The target was a ferredoxin from Verrucomicrobiota, one of a family of small iron–sulfur electron carriers. Its site centered on two cysteine-containing loops, bordered by short helices and several acidic side chains. The binder was a 91-residue minibinder.

Target sequence: MKRIRIAHKKQECIGCALCAEVAPAYFKMDEEGEAQLVQIVHQDATFQYGTGFEEDRDILKQAADGCPVDIIRVDC

Starting binder sequence: SFSRKEIKKFLKAGEKVIEYLIESAGPDEKEREKIGEKLQKVKEAILKTENPKKLKLKMISFHLFLYRQFKMHGGDPEKAKELMKEALKNQ

Backbone model:
Amino acid sequence: MKRIRIAHKKQECIGCALCAEVAPAYFKMDEEGEAQLVQIVHQDATFQYGTGFEEDRDILKQAADGCPVDIIRVDC
Amino acid sequence: SFSRKEIKKFLKAGEKVIEYLIESAGPDEKEREKIGEKLQKVKEAILKTENPKKLKLKMISFHLFLYRQFKMHGGDPEKAKELMKEALKNQ
Repeated sequence: MKRIRIAHKKQECIGCALCAEVAPAYFKMDEEGEAQLVQIVHQDATFQYGTGFEEDRDILKQAADGCPVDIIRVDC
Repeated sequence: SFSRKEIKKFLKAGEKVIEYLIESAGPDEKEREKIGEKLQKVKEAILKTENPKKLKLKMISFHLFLYRQFKMHGGDPEKAKELMKEALKNQ
């Protein structure tokens, strides 16, 4: 079963919550009002990384395309 | 698709909505500065967006950003919707 890779540059999030609304299985809003991945596989100084199911590609792409600061990457 | 003029009108309307929040609900000085920085980042990203589908989604996220600022600072998100409609109509 193929999995999609997701990367999120959380430190640049402005807190619009679009990603959490369109893809609630993958993004949630934290206590500081910023989005973060529901399940973080690993992270470095810049990105948090997660995985997604192939059937969720369209909603993950909507989250990425709608991010006002373009900080969500989906399996590029 | 949206013209450059329509996009600027949309963004200016959002600025007026934020000005109303700052004047009425009164986020403190530190919060005003944060709101201003975030607003500037969103405006720049929207102005740089050429793809019509991406632009439409970003304009939706701009509305959501406005509503969250009202909710976070003691305002009513429904008031933000009304103000946005009024600001766009008066331009």

All structures and outcomes here came from prediction rather than measurement, and real binding may differ.

At the start, the binder's second helix rested on Ile14 and Pro68 of the target, while its third helix lay across target residues 14–18 and 65–70. Each mutant was built from the current lead, the best design up to that point, and compared with it.

## Mutant 1: Ile7Val

With Ile7Val, the predicted interaction was undisturbed. This position lay in the binder's first helix, and neither side chain made lasting contact with the target. The starting design remained the current lead.

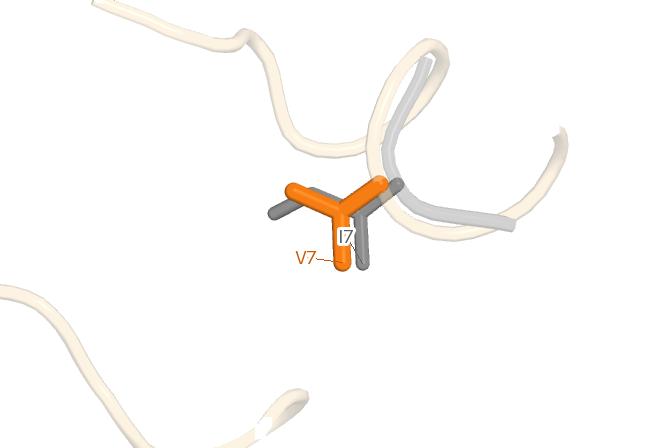
Ile7Val, with no target residue near enough to draw; in the close-ups, old side chains are gray, new ones orange and target residues blue. Each close-up shows one of several predicted models, with close polar atoms joined by dashes; the description keeps to bonds found in a majority of the models.

## Mutant 2: Lys58Glu

When Lys58Glu was introduced, predicted binding weakened greatly, and the binder could no longer be placed reliably. Lys58, in the third helix, had formed a salt bridge with target Asp70, hydrogen-bonded to the backbone of Asp65 and Cys67, and touched Gly66 and Pro68. Glutamate probably brought repulsion to this acidic patch and could not donate those hydrogen bonds. Lysine stayed.

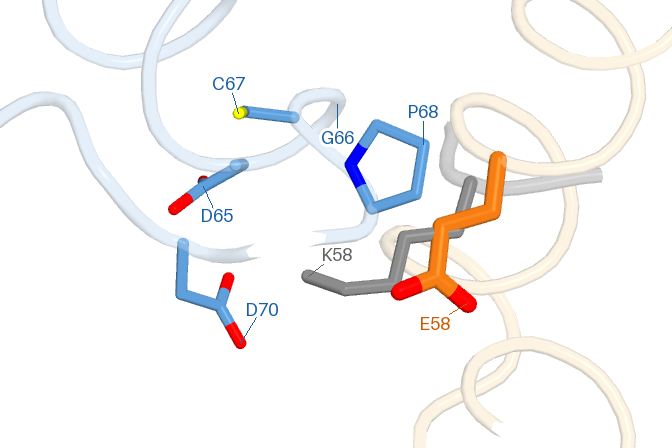
Lys58Glu beside target Asp65, Gly66, Cys67, Pro68 and Asp70.

## Mutant 3: Leu64Met

In the Leu64Met mutant, the modelled interaction was strengthened. Leucine, in the third helix, had reached only target Leu18, whereas methionine also met Ala17 and Glu21. Its longer, flexible chain seemed to follow this surface better than a branched one. This mutant became the current lead.

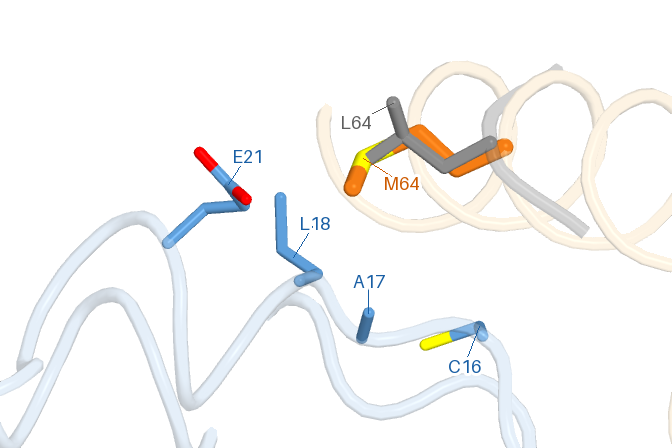
Leu64Met beside target Cys16, Ala17, Leu18 and Glu21.

## Mutant 4: Lys38Gln

Lys38Gln left the predicted interaction much as it was. Both side chains leaned from the second helix against target Ile14, suggesting that the charge mattered little. Binder Lys58 gained a hydrogen bond to the target's Cys67 backbone but left Pro68, and binder Val42 left Ile14. The substitution was not kept.

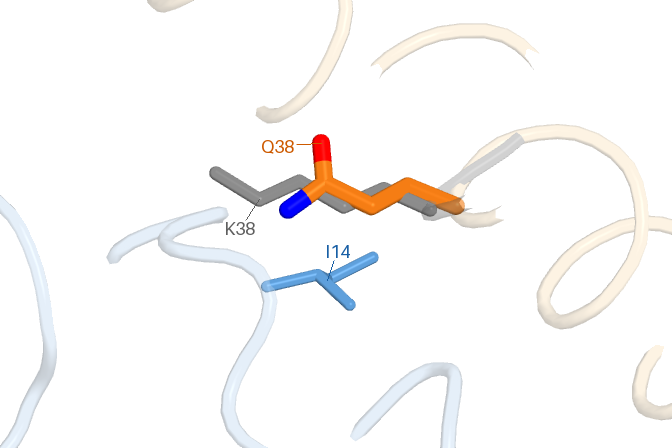
Lys38Gln beside target Ile14.

## Mutant 5: Lys38Val/Met64Tyr

With Lys38Val/Met64Tyr introduced, binding was expected to weaken. Valine still touched target Ile14. Tyrosine met target Cys16 and Leu18 but lost methionine's contacts with Ala17 and Glu21, while binder Phe65 lost Cys16. The rigid ring may have fitted poorly, although the two substitutions could not be judged separately. Neither was kept.

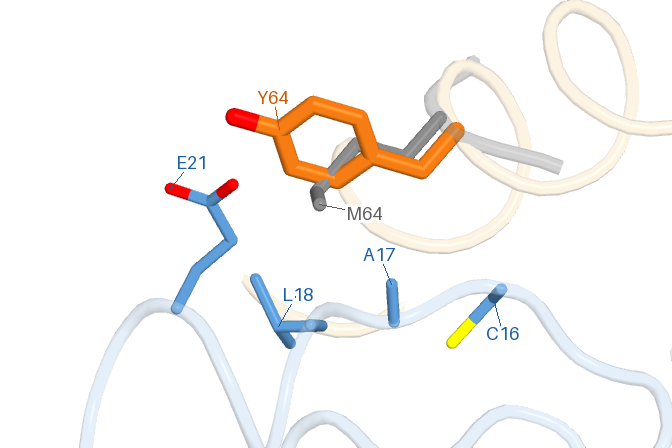
Met64Tyr beside target Cys16, Ala17, Leu18 and Glu21.

## Mutant 6: Lys41Pro/Leu57Tyr

In the Lys41Pro/Leu57Tyr mutant, the modelled interaction was weakened. Lys41, in the second helix, had only grazed target Pro68 and Val69, and proline settled against Val69. In the third helix, tyrosine kept leucine's contacts with target Asp65 and Gly66 and added Gln62. Proline can distort a helix and tyrosine is bulky, so either might have been responsible. The current lead stood.

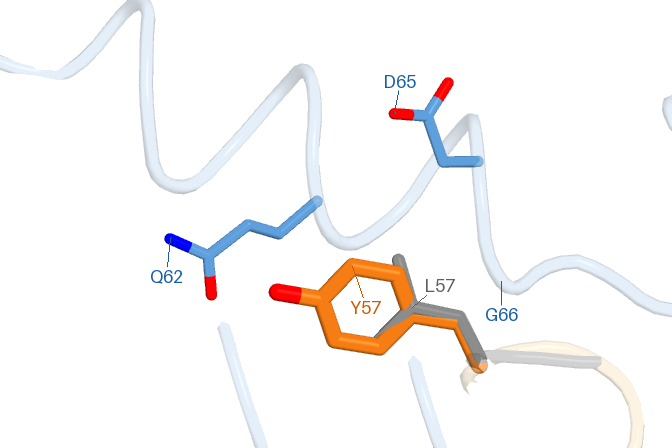
Leu57Tyr beside target Gln62, Asp65 and Gly66.

## Mutant 7: Leu57Asn

Leu57Asn severely undermined the predicted interaction and was dropped. Leucine had covered target Asp65 and Gly66, which asparagine hardly reached. Neighboring binder Lys58 also lost its Gly66 contact and its hydrogen bond to the Asp65 backbone. Glycine leaves backbone exposed, and leucine's nonpolar surface probably covered it better than a polar amide could.

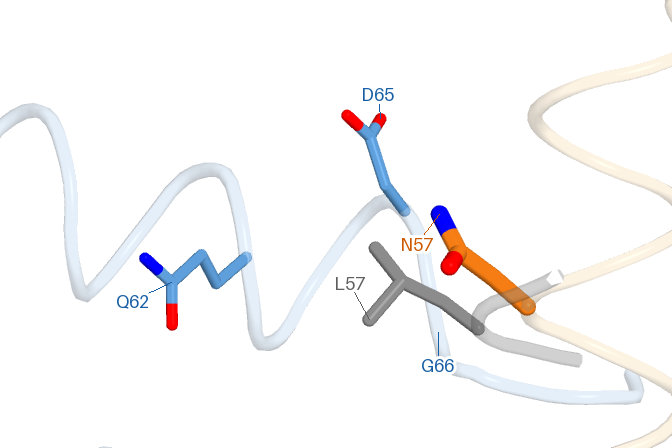
Leu57Asn beside target Gln62, Asp65 and Gly66.

## Mutant 8: Met64Ser

Once Met64Ser was introduced, predicted binding weakened. Serine merely brushed target Cys16 and Glu21, giving up Ala17 and Leu18, and binder Phe65 lost Cys16. A short polar side chain apparently could not span the surface that methionine had covered. Met64 stayed.

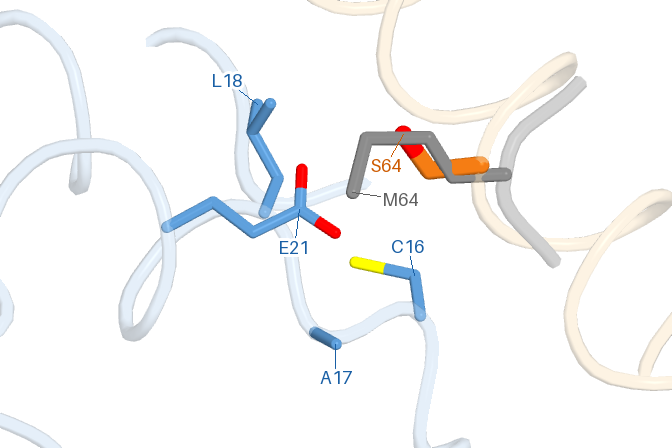
Met64Ser beside target Cys16, Ala17, Leu18 and Glu21.

## Mutant 9: Arg68Ile

In the Arg68Ile mutant, the computed interaction was weakened. Arginine had extended from the third helix along target Cys16 and Ala17, hydrogen-bonding to the backbone of Gly15 and Gly33. Isoleucine kept only Cys16. Its short reach and lack of side-chain hydrogen-bond donors likely explained the loss, and arginine was retained.

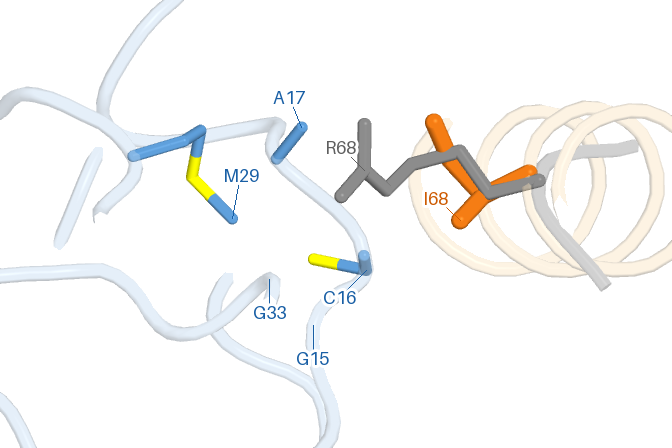
Arg68Ile beside target Gly15, Cys16, Ala17, Met29 and Gly33.

## Mutant 10: Ser61Met

Due to Ser61Met, the predicted interaction was badly undermined, and no trustworthy arrangement of the complex emerged. Serine, in the third helix, had nestled among target Cys16, Leu18 and Pro68 and hydrogen-bonded to the Gly66 backbone. Methionine was probably too large for this space and was not kept.

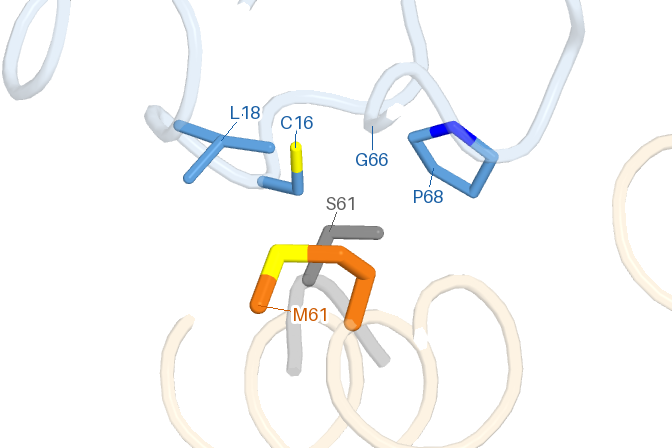
Ser61Met beside target Cys16, Leu18, Gly66 and Pro68.

## Mutant 11: Ser61Phe

With Ser61Phe introduced, binding was expected to weaken sharply. Again the binder's placement was uncertain, so no new contacts could be read. A ring between target Cys16, Leu18 and Pro68 would plausibly hold the whole helix away from both loops. The current lead kept serine.

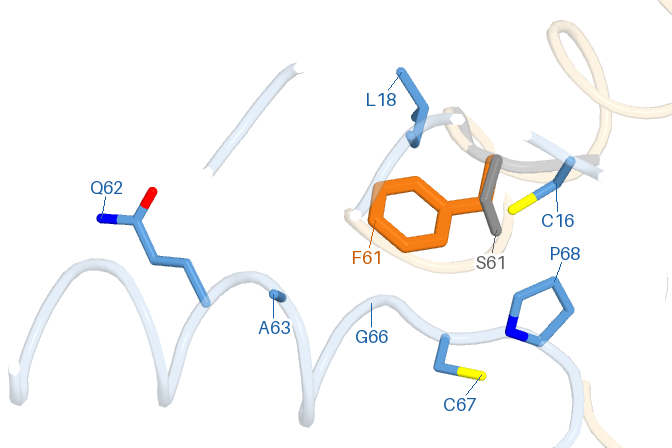
Ser61Phe amid target Cys16, Leu18, Gly66, Cys67 and Pro68.

## Mutant 12: Leu57Tyr

In the single Leu57Tyr mutant, the modelled interaction was weakened, so tyrosine was unfavorable even without Lys41Pro. It again added target Gln62 to Asp65 and Gly66. Binder Lys58 came against target Cys67 but lost its hydrogen bond to the Asp65 backbone. These contacts did not clearly explain the decline; the ring may have been too bulky. Leucine stayed.

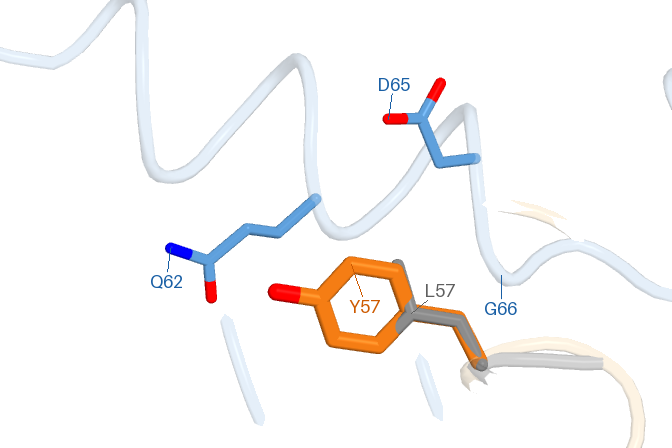
Leu57Tyr, as a single substitution, beside target Gln62, Asp65 and Gly66.

## Mutant 13: Leu57Tyr/Met64Phe

Leu57Tyr/Met64Phe greatly undermined the predicted interaction. Tyrosine made the same contacts as before, while phenylalanine kept target Leu18 and Glu21 but traded Ala17 for Cys16. Binder Ser61 lost target Cys16, and binder Arg68 lost its hydrogen bond to Gly33. The decline exceeded that with Leu57Tyr alone, suggesting that a ring at position 64 added a cost. Both were discarded.

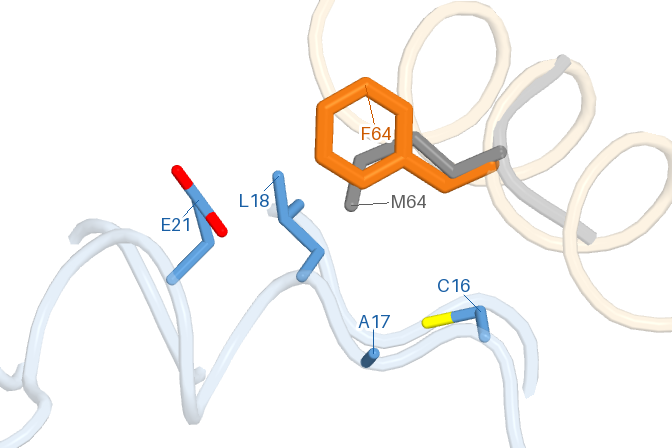
Met64Phe beside target Cys16, Ala17, Leu18 and Glu21.

## Mutant 14: Val42Ala

When Val42Ala was introduced, predicted binding improved. Valine, in the second helix, had pressed against target Ile14 and Pro68; alanine only skimmed these and Val69. Binder Lys58 gained contact with target Cys67 but lost its hydrogen bond to Asp65. The contacts did not account for the gain, though alanine favors helices and may have eased crowding. This mutant became the current lead.

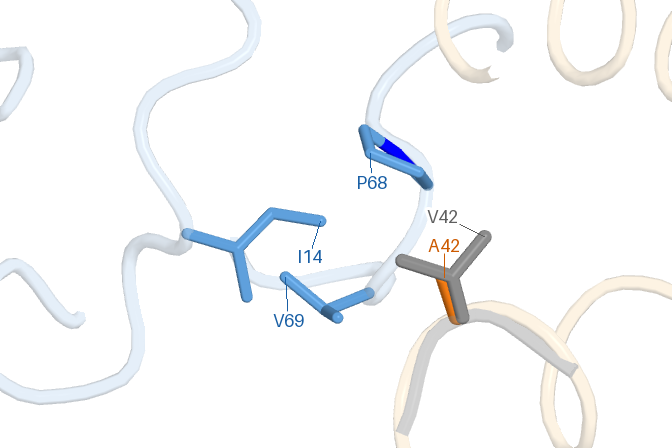
Val42Ala beside target Ile14, Pro68 and Val69.

## Mutant 15: Ala45His/Ser61Ala

In the Ala45His/Ser61Ala mutant, the modelled interaction was strengthened. Ala45, in the second helix, had scarcely reached the target, whereas histidine lay against Val69 and Asp70 and hydrogen-bonded to Asp70. Ala61 gave up serine's hydrogen bond but kept target Cys16, Leu18 and Pro68, suggesting that small size mattered more than the hydroxyl. Binder Lys41 also gained a salt bridge with target Glu12 and firmer contact with Val69. Neither substitution could be credited alone, and both entered the current lead.

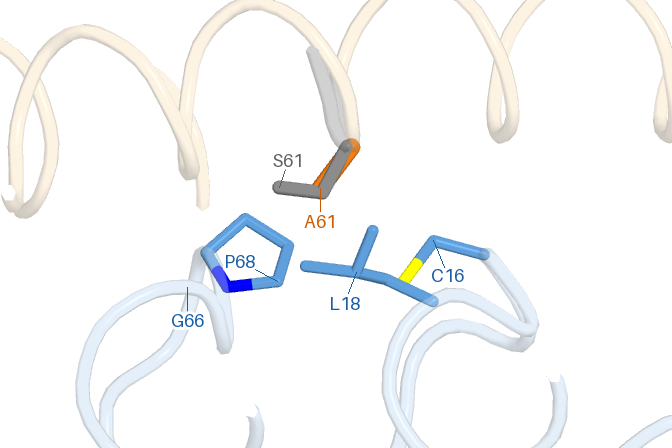
Ser61Ala beside target Cys16, Leu18, Gly66 and Pro68.

## Mutant 16: Lys53Tyr

With Lys53Tyr, the predicted interaction was essentially undisturbed. Lysine, in the third helix, had no persistent target contact, and tyrosine only brushed target Gln62 and Asp65, probably too lightly to matter. It was not kept.

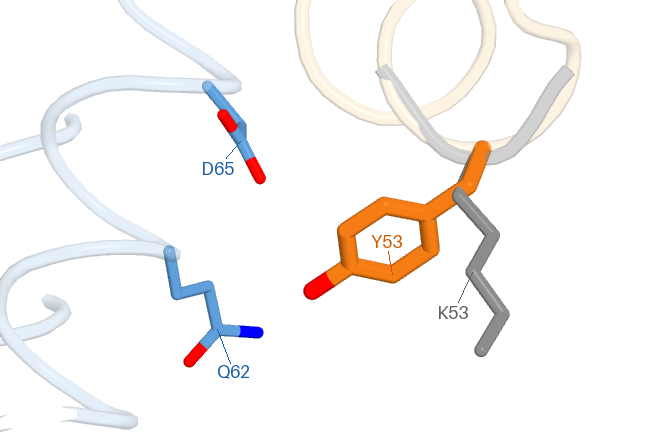
Lys53Tyr beside target Gln62 and Asp65.

## What the predictions favored

The best design overall was mutant 15, carrying Val42Ala/Ala45His/Ser61Ala/Leu64Met. It was predicted to bind far better than the starting design, with a confidently modelled interface.

Final binder sequence: SFSRKEIKKFLKAGEKVIEYLIESAGPDEKEREKIGEKLQKAKEHILKTENPKKLKLKMIAFHMFLYRQFKMHGGDPEKAKELMKEALKNQ

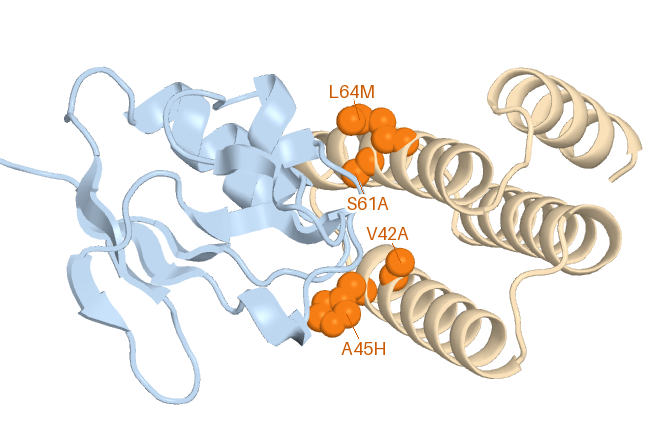
The final complex, with the target pale blue, the binder pale orange and side chains that differ from the start as orange spheres.

The predictions favored an interface carried mainly by the binder's third helix. It needed a small residue at 61 between the target's loops, leucine at 57 over Asp65 and Gly66, and flexible methionine at 64 along Cys16, Ala17, Leu18 and Glu21. On either side, Lys58 paired with target Asp70, and Arg68 hydrogen-bonded to the backbone of Gly15 and Gly33. Binder Phe65 covered target Ile14 and Cys16, and binder Lys54 touched Asp65, though neither was varied.

On the second helix, alanine was preferred to valine at 42, and position 38 accepted lysine or glutamine. The best design also offered Lys41 to target Glu12 and His45 to Asp70, although their separate contributions were unknown.

The predictions argued most strongly against bulk at binder position 61, negative charge at 58 and asparagine at 57. They also disfavored tyrosine at 57, serine and probably aromatic rings at 64, and a short nonpolar residue in place of Arg68.